# Shaping an antibody to fit a bacterial prolyl isomerase

The surface this antibody covers is a hydrophobic pocket lined with aromatic side chains. Along one side runs a strand that offers exposed backbone and an aspartate, and loops of mostly small or polar residues complete the rim. The target is a bacterial peptidyl-prolyl cis-trans isomerase, and the binder is an Fv, a pair of heavy-chain and light-chain variable domains.

Target sequence: MANPAQFSATDVVLGTGTEAASGKTATVTYTGWLYSDTATDHKGTQFDAGTFTFTLGQNQVIAGFEQGVLGMKVGGKRTLLIPSSMGYGATANGAIPANSGLVFDVALTAVQ

Starting antibody: VH: EVKLQESGGGLVQPGGSLKLSCATSGFSVSSTIIYWVRQTPEKRLEWVAYIAGSGGITYYPDTVKGRFTISRDNAKNTLYLQMSRLKSEDTAMYYCARDFMGYGLAYWGQGTTVTVSS VL: DIVLTQSPSSLSASLGDTITITCHASQNIGDYLSWYQQKPGNIPKLLIYKASVLFTGVPSRFSGSGSGTGFTLTISSLQPEDIATYYCQQLYGTTITFGGGTKLEIK

In silico complex, binder last:
């Protein structure tokens, strides 16, 4: 499966509110795609979109997603490129193929 | 708001066919992983099909492979399960359910009942 | 297919009790196990994912633990609304399987 060469988190909108620091609970709105070598924005097959809440620093989501949200401020938006080693790894996870690189767009809506 | 609603269940004789629908709103069927899961009269939960993302890749367990076909109509935002050569063991409540980040089924429809009986 | 064996198949407990339900996987599945609650007459609800992470809105009296082949759901301070059947489910590899369920009743 196609993968980005390295992890990256690019700020699309800089937030001005509360920071998503380790130990904090973040609420995000996200869209996730499989990484594509051929799409100009690297957004291949979309596999999910939604809103959810998780606590940073507690391994509650894949490592690249947590790393990508860390340091965001409420109101911010990031695009994440996640290699499979920081994603779901070498094993398929249902319909997410083995060794999948990922792209996420993430908007941080609340920190508690 | 994410909503899923199944329809098309009913009584059918063994060997018969039935097509279930799953109407969705609040998301695009082409943008997520969606499952058909059934619950038998004995309350067992069994996966029977899934369709992955915008690529439309489909998967089935051996128990239904070759008899069931999952499909979708992106313009109607609707998922389908075509069932053929139905057996009494296919009697169940059929749910469509949407995956959450590859971790589990966080969104479920209300289900539609299929009864296979002579 | 990965077989998930739940234990017990049913149990009866008193309000305020702490109870445990186990789920054994026939092979190592890491932490790719989730728990569902299905109250009588209702659809299943996701409680726990990644073996131990509570889904949004789930009360803290629910907890999950385990990795590899052995997993536990614990409900502390049992409440009347906890009457339900509980299922484990794995999402390891390309196939999906559920445990047989554990029916919880309050006596």
């Amino acid at each position: 499966m196609a993968n980005p060469a390295q992890f990256s988190a690019t700020d699309v909108v800089l937030g001005t509110g509360t920071e998503a620091a380790s130990g904090k609970t973040a609420t995000v709105t996200y869209t996730g795609w499989l990484y594509s070598d051929t799409a100009t924005d690297h957004k291949g097959t979309q596999f999910d979109a939604g809103t959810f809440t998780f606590t940073l620093g507690q391994n509650q989501v894949i490592a690249g997603f947590e790393q990508g949200v860390l340091g965001m401020k409420v109101g911010g938006k990031r695009t994440l490129l996640i290699p499979s080693s920081m994603g779901y790894g070498a094993t398929a996870n249902g319909a997410i193929p083995a060794n999948s690189g990922l792209v996420f767009d993430v908007a941080l809506t609340a920190v508690q | 708001e994410v909503k899923l609603q199944e329809s098309g269940g009913g009584l059918v004789q063994p060997g018969g066919s039935l097509k279930l629908s799953c109407a969705t709103s609040g998301f695009s069927v082409s943008s997520t992983i969606i499952y058909w899961v059934r619950q038998t009269p004995e309350k067992r939960l069994e996966w029977v099909a899934y369709i992955a993302g915008s690529g439309g890749i489909t998967y089935y367990p051996d128990t239904v492979k070759g008899r069931f076909t999952i499909s979708r109509d992106n313009a109607k935002n609707t998922l389908y399960l075509q069932m053929s050569r139905l057996k009494s063991e296919d009697t169940a409540m059929y749910y469509c359910a949407r995956d959450f980040m590859g971790y589990g089924l966080a969104y479920w429809g209300q289900g539609t009942t299929v009864t296979v009986s002579s | 297919d990965i077989v998930l064996t739940q234990s017990p198949s049913s149990l009866s407990a008193s309000l305020g009790d702490t109870i445990t339900i186990t789920c054994h996987a026939s092979q190592n599945i890491g932490d790719y196990l989730s728990w569902y609650q299905q109250k009588p007459g209702n659809i299943p609800k996701l409680l726990i994912y990644k073996a131990s992470v509570l889904f949004t809105g789930v009360p803290s009296r629910f907890s999950g633990s385990g990795s590899g082949t052995g997993f536990t759901l614990t409900i502390s301070s049992l409440q009347p609304e906890d009457i339900a059947t509980y299922y484990c489910q794995q999402l390891y590899g390309t196939t999906i399987t559920f445990g047989g369920g554990t029916k919880l009743e309050i006596k």

Residues are numbered sequentially along each chain, without a standard antibody scheme. All structures and outcomes here are computed rather than measured, so real binding may differ.

At the start, heavy-chain M101 sits in the pocket among target Y30, F52, F65 and F104, while heavy-chain R98 forms a salt bridge with target D48. Each candidate is built on, and compared with, the best design so far, called the current lead.

## 1. Heavy-chain S54E and light-chain Y32E

Pairing heavy-chain S54E with light-chain Y32E leaves the modelled interaction about as strong as before. In CDR-H2, the serine's hydrogen bond to the backbone of target Q46 gives way to one between the glutamate's backbone and target T45. In CDR-L1, the tyrosine rests against target N93, whereas its replacement hydrogen-bonds to it. These trades seem to balance, and the starting design remains the current lead.

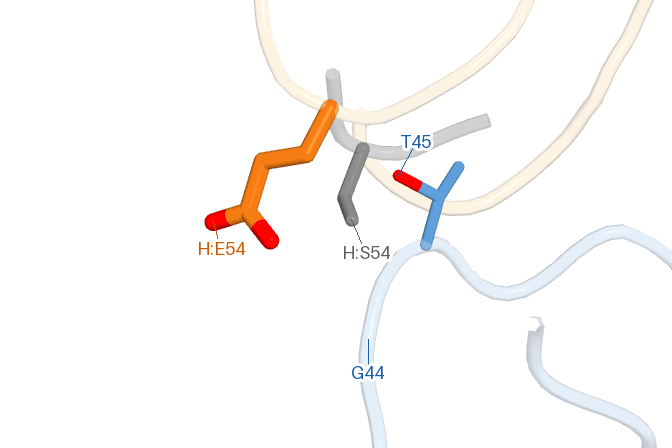
Heavy-chain S54E near target G44 and T45, with the old binder laid onto the new pose, the old side chain in gray, the new one in orange and target residues in blue. Throughout, dashed lines are the polar contacts of just the one model drawn; the text follows the consensus of the predictions, so the two can differ.

## 2. Heavy-chain T32A

Heavy-chain T32A is expected to enhance affinity. This CDR-H1 threonine only grazes the target from Q46 to A49, and alanine is similarly distant from F47 and D48. The contacts do not explain the gain, though a smaller side chain might help the loop settle beside the strand. This candidate becomes the current lead.

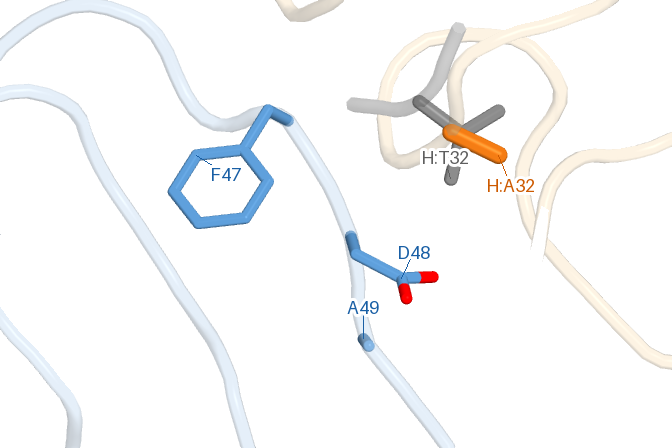
Heavy-chain T32A beside target F47, D48 and A49.

## 3. Heavy-chain G55E

With heavy-chain G55E, predicted affinity holds steady. Glycine and glutamate alike make only glancing contact with target T45 from this spot in CDR-H2. There appears to be room for a long acidic side chain but no partner for it, and the mutation is not kept.

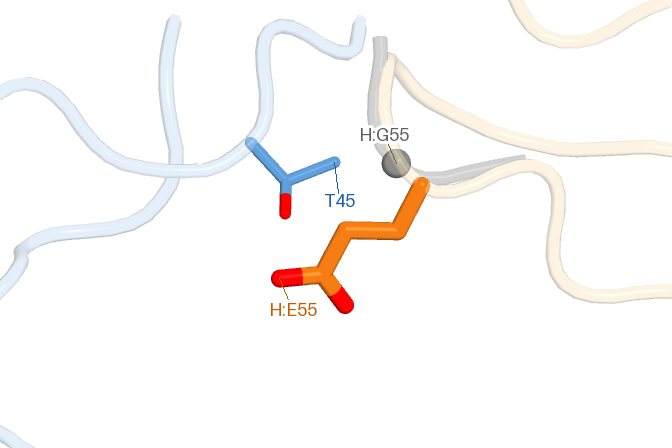
Heavy-chain G55E near target T45.

## 4. Heavy-chain I33W

Heavy-chain I33W makes the modelled interaction weaker. The CDR-H1 isoleucine lies against target F47 and A95 and shares a backbone hydrogen bond with F47. Tryptophan still touches both and also reaches target I96, but heavy-chain Y50 loses its packing against A95, as does heavy-chain F100 against target F52. The large ring probably disturbs its neighbors more than the new contacts can repay, so isoleucine stays.

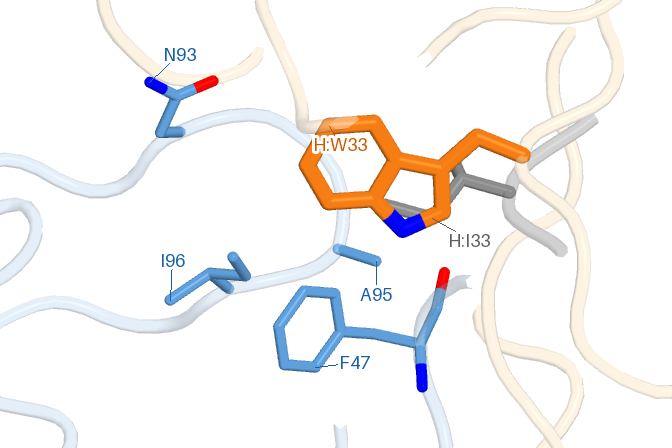
Heavy-chain I33W among target F47, N93, A95 and I96.

## 5. Heavy-chain Y103L

After heavy-chain Y103L, the modelled interaction is essentially unchanged. The CDR-H3 tyrosine leans on target V61 and Y88 and hydrogen-bonds to the backbone of I62. Leucine cannot make that bond and merely brushes this part of the rim, while light-chain K50 picks up a contact with target N59. The tyrosine's hydrogen bond thus looks dispensable, but with nothing gained, the current lead stands.

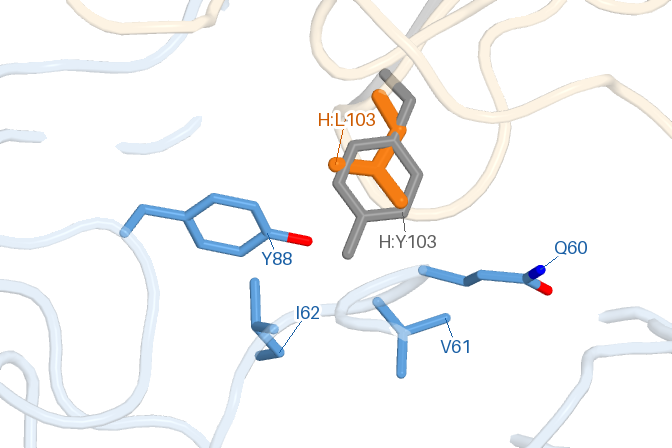
Heavy-chain Y103L facing target Q60, V61, I62 and Y88.

## 6. Heavy-chain S54D and Y103L, light-chain T94D

This candidate combines heavy-chain S54D and Y103L with light-chain T94D, and expected affinity stays about level. Heavy-chain D54 preserves the serine's hydrogen bonds to target Q46 and adds packing there. The leucine retains contact with target V61 but gives up Y88 and I62. In CDR-L3, position 94 stays on the fringe of target A92 and G94 with either side chain. None of these mutations is carried forward.

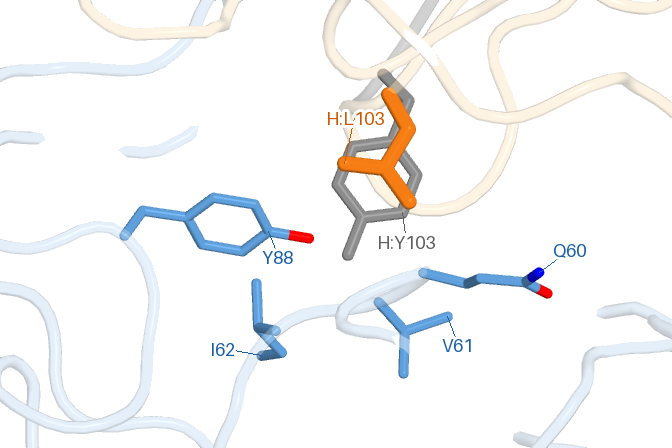
Heavy-chain Y103L in this combination, with target Q60, V61, I62 and Y88.

## 7. Heavy-chain Y103W, light-chain D31G and V53T

Together, heavy-chain Y103W and light-chain D31G and V53T are expected to reduce affinity sharply. In the current lead, the tyrosine engages target V61, I62 and Y88, the valine touches target Q60, and the aspartate lies just within reach of target N59. The mutant cannot be placed reliably, so its contacts are unknown. All three mutations face the same target loop, and none can be blamed alone. The candidate is dropped.

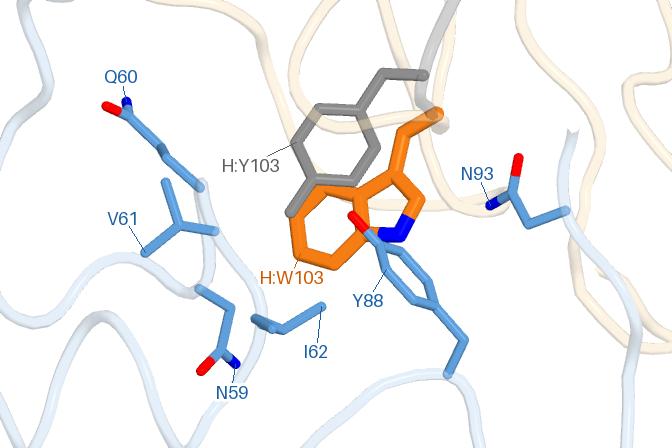
Heavy-chain Y103W with target N59, Q60, V61, I62, Y88 and N93.

## 8. Heavy-chain G53P

With heavy-chain G53P, the modelled interaction gets weaker. The CDR-H2 glycine skims target T45, Q46 and F47, while the proline version has no dependable predicted arrangement. Proline restricts the backbone and removes its amide hydrogen, either of which could hinder a loop so close to the target's strand. Glycine is retained.

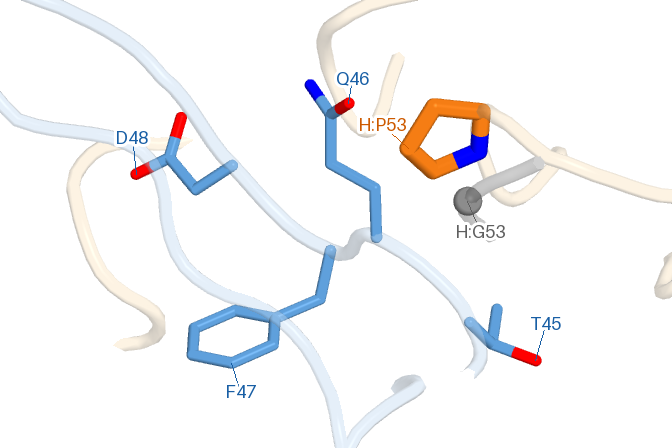
Heavy-chain G53P alongside target T45, Q46, F47 and D48.

## 9. Heavy-chain Y103S and light-chain Y92F

Heavy-chain Y103S plus light-chain Y92F makes the modelled interaction much weaker. Serine removes the ring that covers target V61 and Y88, and phenylalanine lacks the hydroxyl with which the CDR-L3 tyrosine can hydrogen-bond to target T91. Either loss could matter, but the new complex is too uncertain to interpret. Both tyrosines stay.

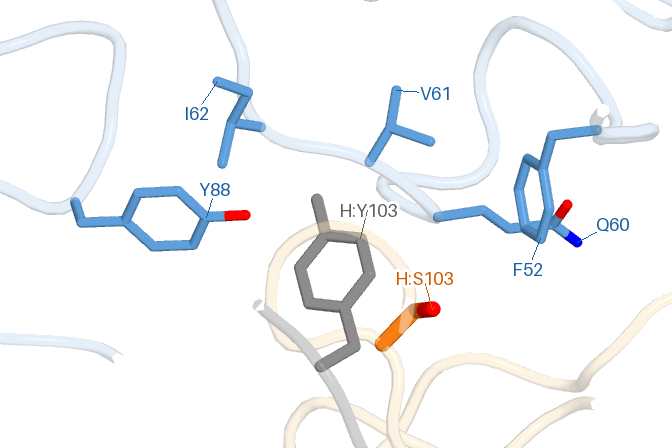
Heavy-chain Y103S with target F52, Q60, V61, I62 and Y88.

## 10. Heavy-chain I33T

Heavy-chain I33T has little effect on predicted affinity. Threonine is branched like isoleucine but shorter, and it hardly reaches target F47 and A95. Heavy-chain A52 takes over from heavy-chain Y50 against A95, and light-chain Y32 gains contact with target Y88. The interface seems to absorb a smaller residue here more easily than tryptophan. The current lead is unchanged.

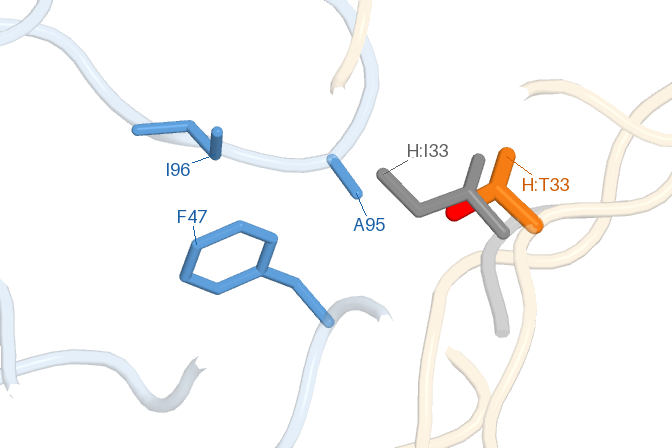
Heavy-chain I33T near target F47, A95 and I96.

## 11. Heavy-chain Y103K and light-chain Y92D

Combining heavy-chain Y103K with light-chain Y92D is expected to reduce affinity greatly. The original tyrosines lie against target V61 and Y88 and against target T91, respectively, and no trustworthy structure shows what their replacements do. Burying a charge on the hydrophobic rim is plausibly costly, though the two mutations are not tested separately. Neither is adopted.

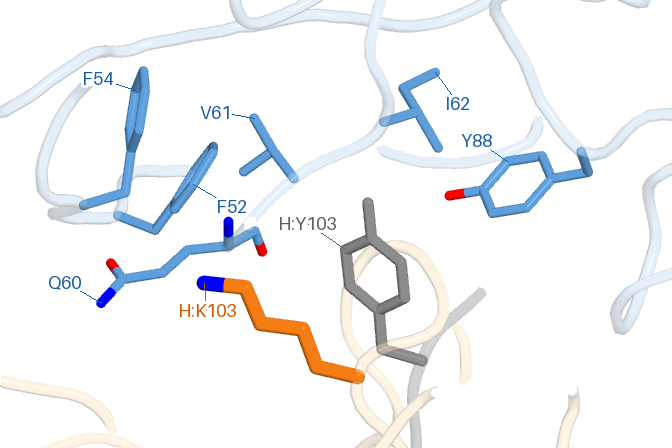
Heavy-chain Y103K with target F52, F54, Q60, V61, I62 and Y88.

## 12. Heavy-chain Y35L and light-chain T94S

When heavy-chain Y35L joins light-chain T94S, the modelled interaction gets much stronger. The old residues make only marginal contact, the CDR-H1 tyrosine with target G94 and A95 and the threonine with target A92 and G94. Neither new residue touches the target consistently.

The changes appear around them instead. Heavy-chain I33 shifts its packing from target F47 to D48, heavy-chain Y50 hydrogen-bonds to the backbone of target A95, and heavy-chain S54 replaces heavy-chain S31 against target Q46. Smaller side chains may let the antibody seat itself better, although the credit cannot be divided between them. Both mutations enter the current lead.

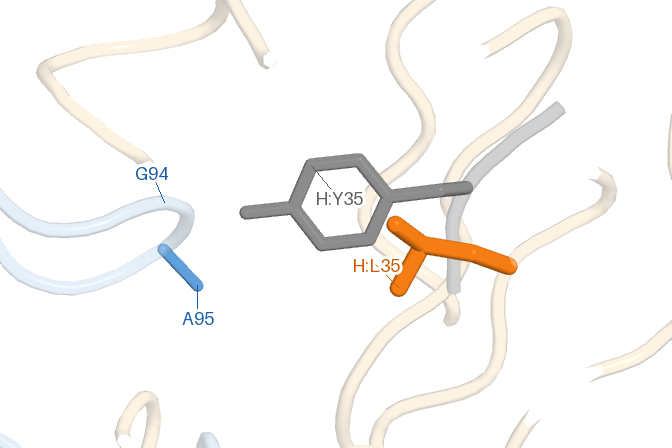
Heavy-chain Y35L near target G94 and A95.

## 13. Heavy-chain Y50R and G102I

Heavy-chain Y50R and G102I together leave the modelled interaction far weaker. Beforehand, the CDR-H2 tyrosine covers target G94 and A95, and the CDR-H3 glycine's backbone hydrogen-bonds to target N93. Afterward, the antibody's position is uncertain. A new charge or added bulk beside this target loop could be responsible, and both mutations are discarded.

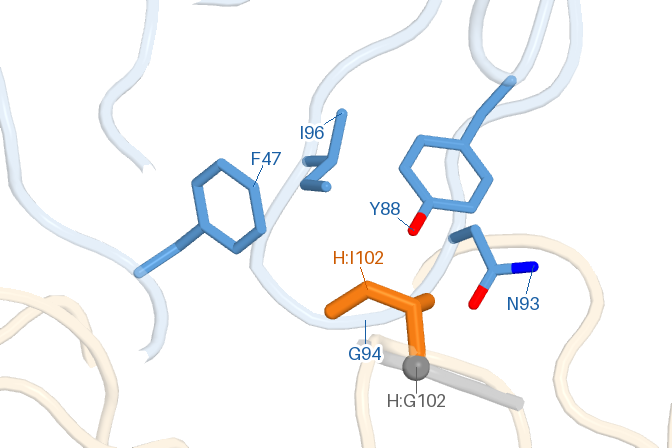
Heavy-chain G102I among target F47, Y88, N93, G94 and I96.

## 14. Heavy-chain Y50N, light-chain Y32W and Y49R

The combination of heavy-chain Y50N with light-chain Y32W and Y49R is expected to enhance affinity. Light-chain W32 spans target I62 and Y88, where tyrosine rests on Y88 alone. Light-chain R49, a framework residue, preserves the contact with target F52 and the hydrogen bond to the backbone of Q60, and its long side chain also lies against Q60.

Heavy-chain N50 lets go of target G94 and A95, but heavy-chain Y59 gains contact with A95. Heavy-chain M101 also picks up target F52, and light-chain D31 hydrogen-bonds to target N59. Broader coverage of the rim may outweigh the losses, which include contacts with target N93, but no mutation is isolated. All three join the current lead.

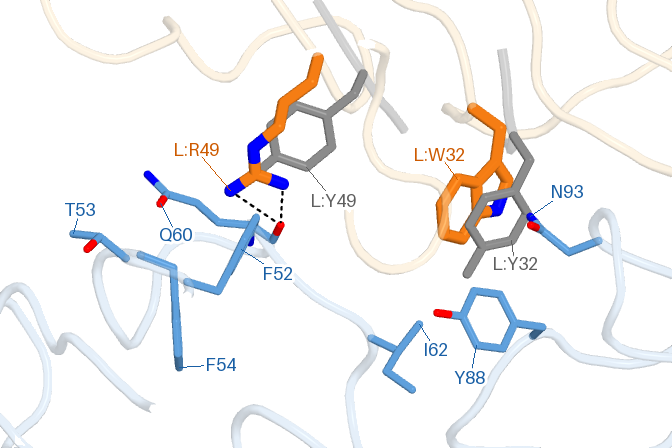
Light-chain Y32W and Y49R with target residues including F52, Q60, I62 and Y88.

## 15. Heavy-chain I57E

Heavy-chain I57E is expected to reduce affinity substantially. The CDR-H2 isoleucine bridges target T45 and A95, whereas glutamate keeps only a faint touch on T45. Hydrogen bonds from the backbones of heavy-chain S31, I33 and G53 to target Q46, D48 and F47 disappear as well. This suggests that the hydrophobic side chain helps hold both heavy-chain loops against the strand. The mutation is rejected.

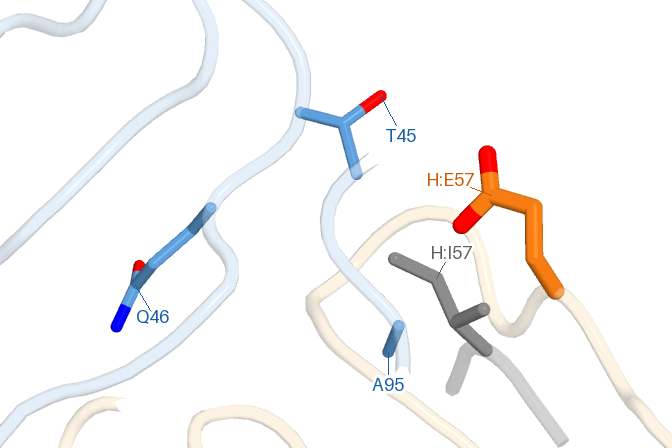
Heavy-chain I57E beside target T45, Q46 and A95.

## 16. Heavy-chain I33Y

With heavy-chain I33Y, the modelled interaction becomes much weaker. The residue's backbone still hydrogen-bonds to target D48, but the packing there is gone. Heavy-chain I57 loses target A95 and heavy-chain Y59 loses target G94, although heavy-chain F100 gains target G50. As with tryptophan, a large ring here appears to dislodge its neighbors, and the current lead keeps isoleucine.

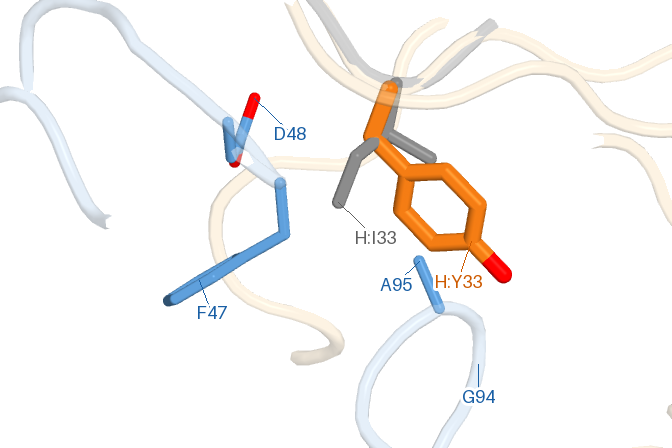
Heavy-chain I33Y with target F47, D48, G94 and A95.

## The resulting design

The best design is candidate 14, whose predicted interaction is far stronger than the starting antibody's and whose interface is modelled with confidence. It carries heavy-chain T32A, Y35L and Y50N, and light-chain Y32W, Y49R and T94S.

Final antibody: VH: EVKLQESGGGLVQPGGSLKLSCATSGFSVSSAIILWVRQTPEKRLEWVANIAGSGGITYYPDTVKGRFTISRDNAKNTLYLQMSRLKSEDTAMYYCARDFMGYGLAYWGQGTTVTVSS VL: DIVLTQSPSSLSASLGDTITITCHASQNIGDWLSWYQQKPGNIPKLLIRKASVLFTGVPSRFSGSGSGTGFTLTISSLQPEDIATYYCQQLYGSTITFGGGTKLEIK

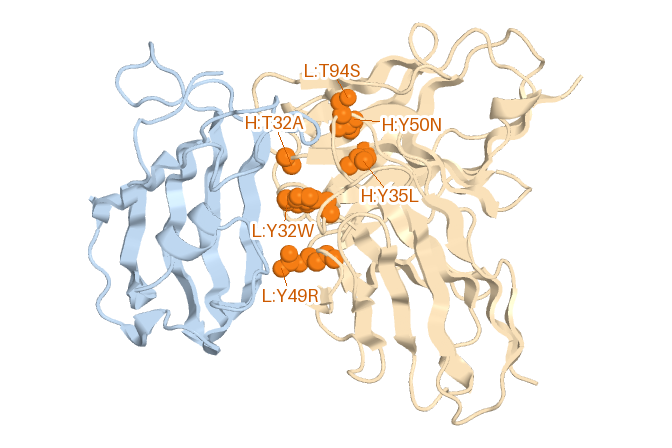
The whole final complex, with the target in pale blue, the antibody in pale orange and the side chains that differ from the start as orange spheres.

## What this target wants from a binder

The predictions favor designs in which CDR-H3 occupies the pocket, with heavy-chain M101 among the aromatics, F100 against target F52 and R98 paired with target D48. These residues are never mutated, so their importance is inferred from contacts. At heavy-chain 103, tyrosine and leucine both serve, while tryptophan, serine and lysine appear only in combinations that fare badly.

Along the strand, the models favor backbone hydrogen bonds from CDR-H1 and CDR-H2, supported by hydrophobic heavy-chain I57 and a modestly sized residue at heavy-chain 33. Around the rim, they favor broad coverage: light-chain W32 on target I62 and Y88, light-chain R49 on target F52 and Q60, and light-chain Y92 on target T91. They also reward smaller side chains at some positions with little direct contact, namely heavy-chain 32 and, as a pair, heavy-chain 35 and light-chain 94.

The clearest things to avoid, according to the predictions, are all in the heavy chain: large aromatics at 33, proline at 53 and glutamate at 57.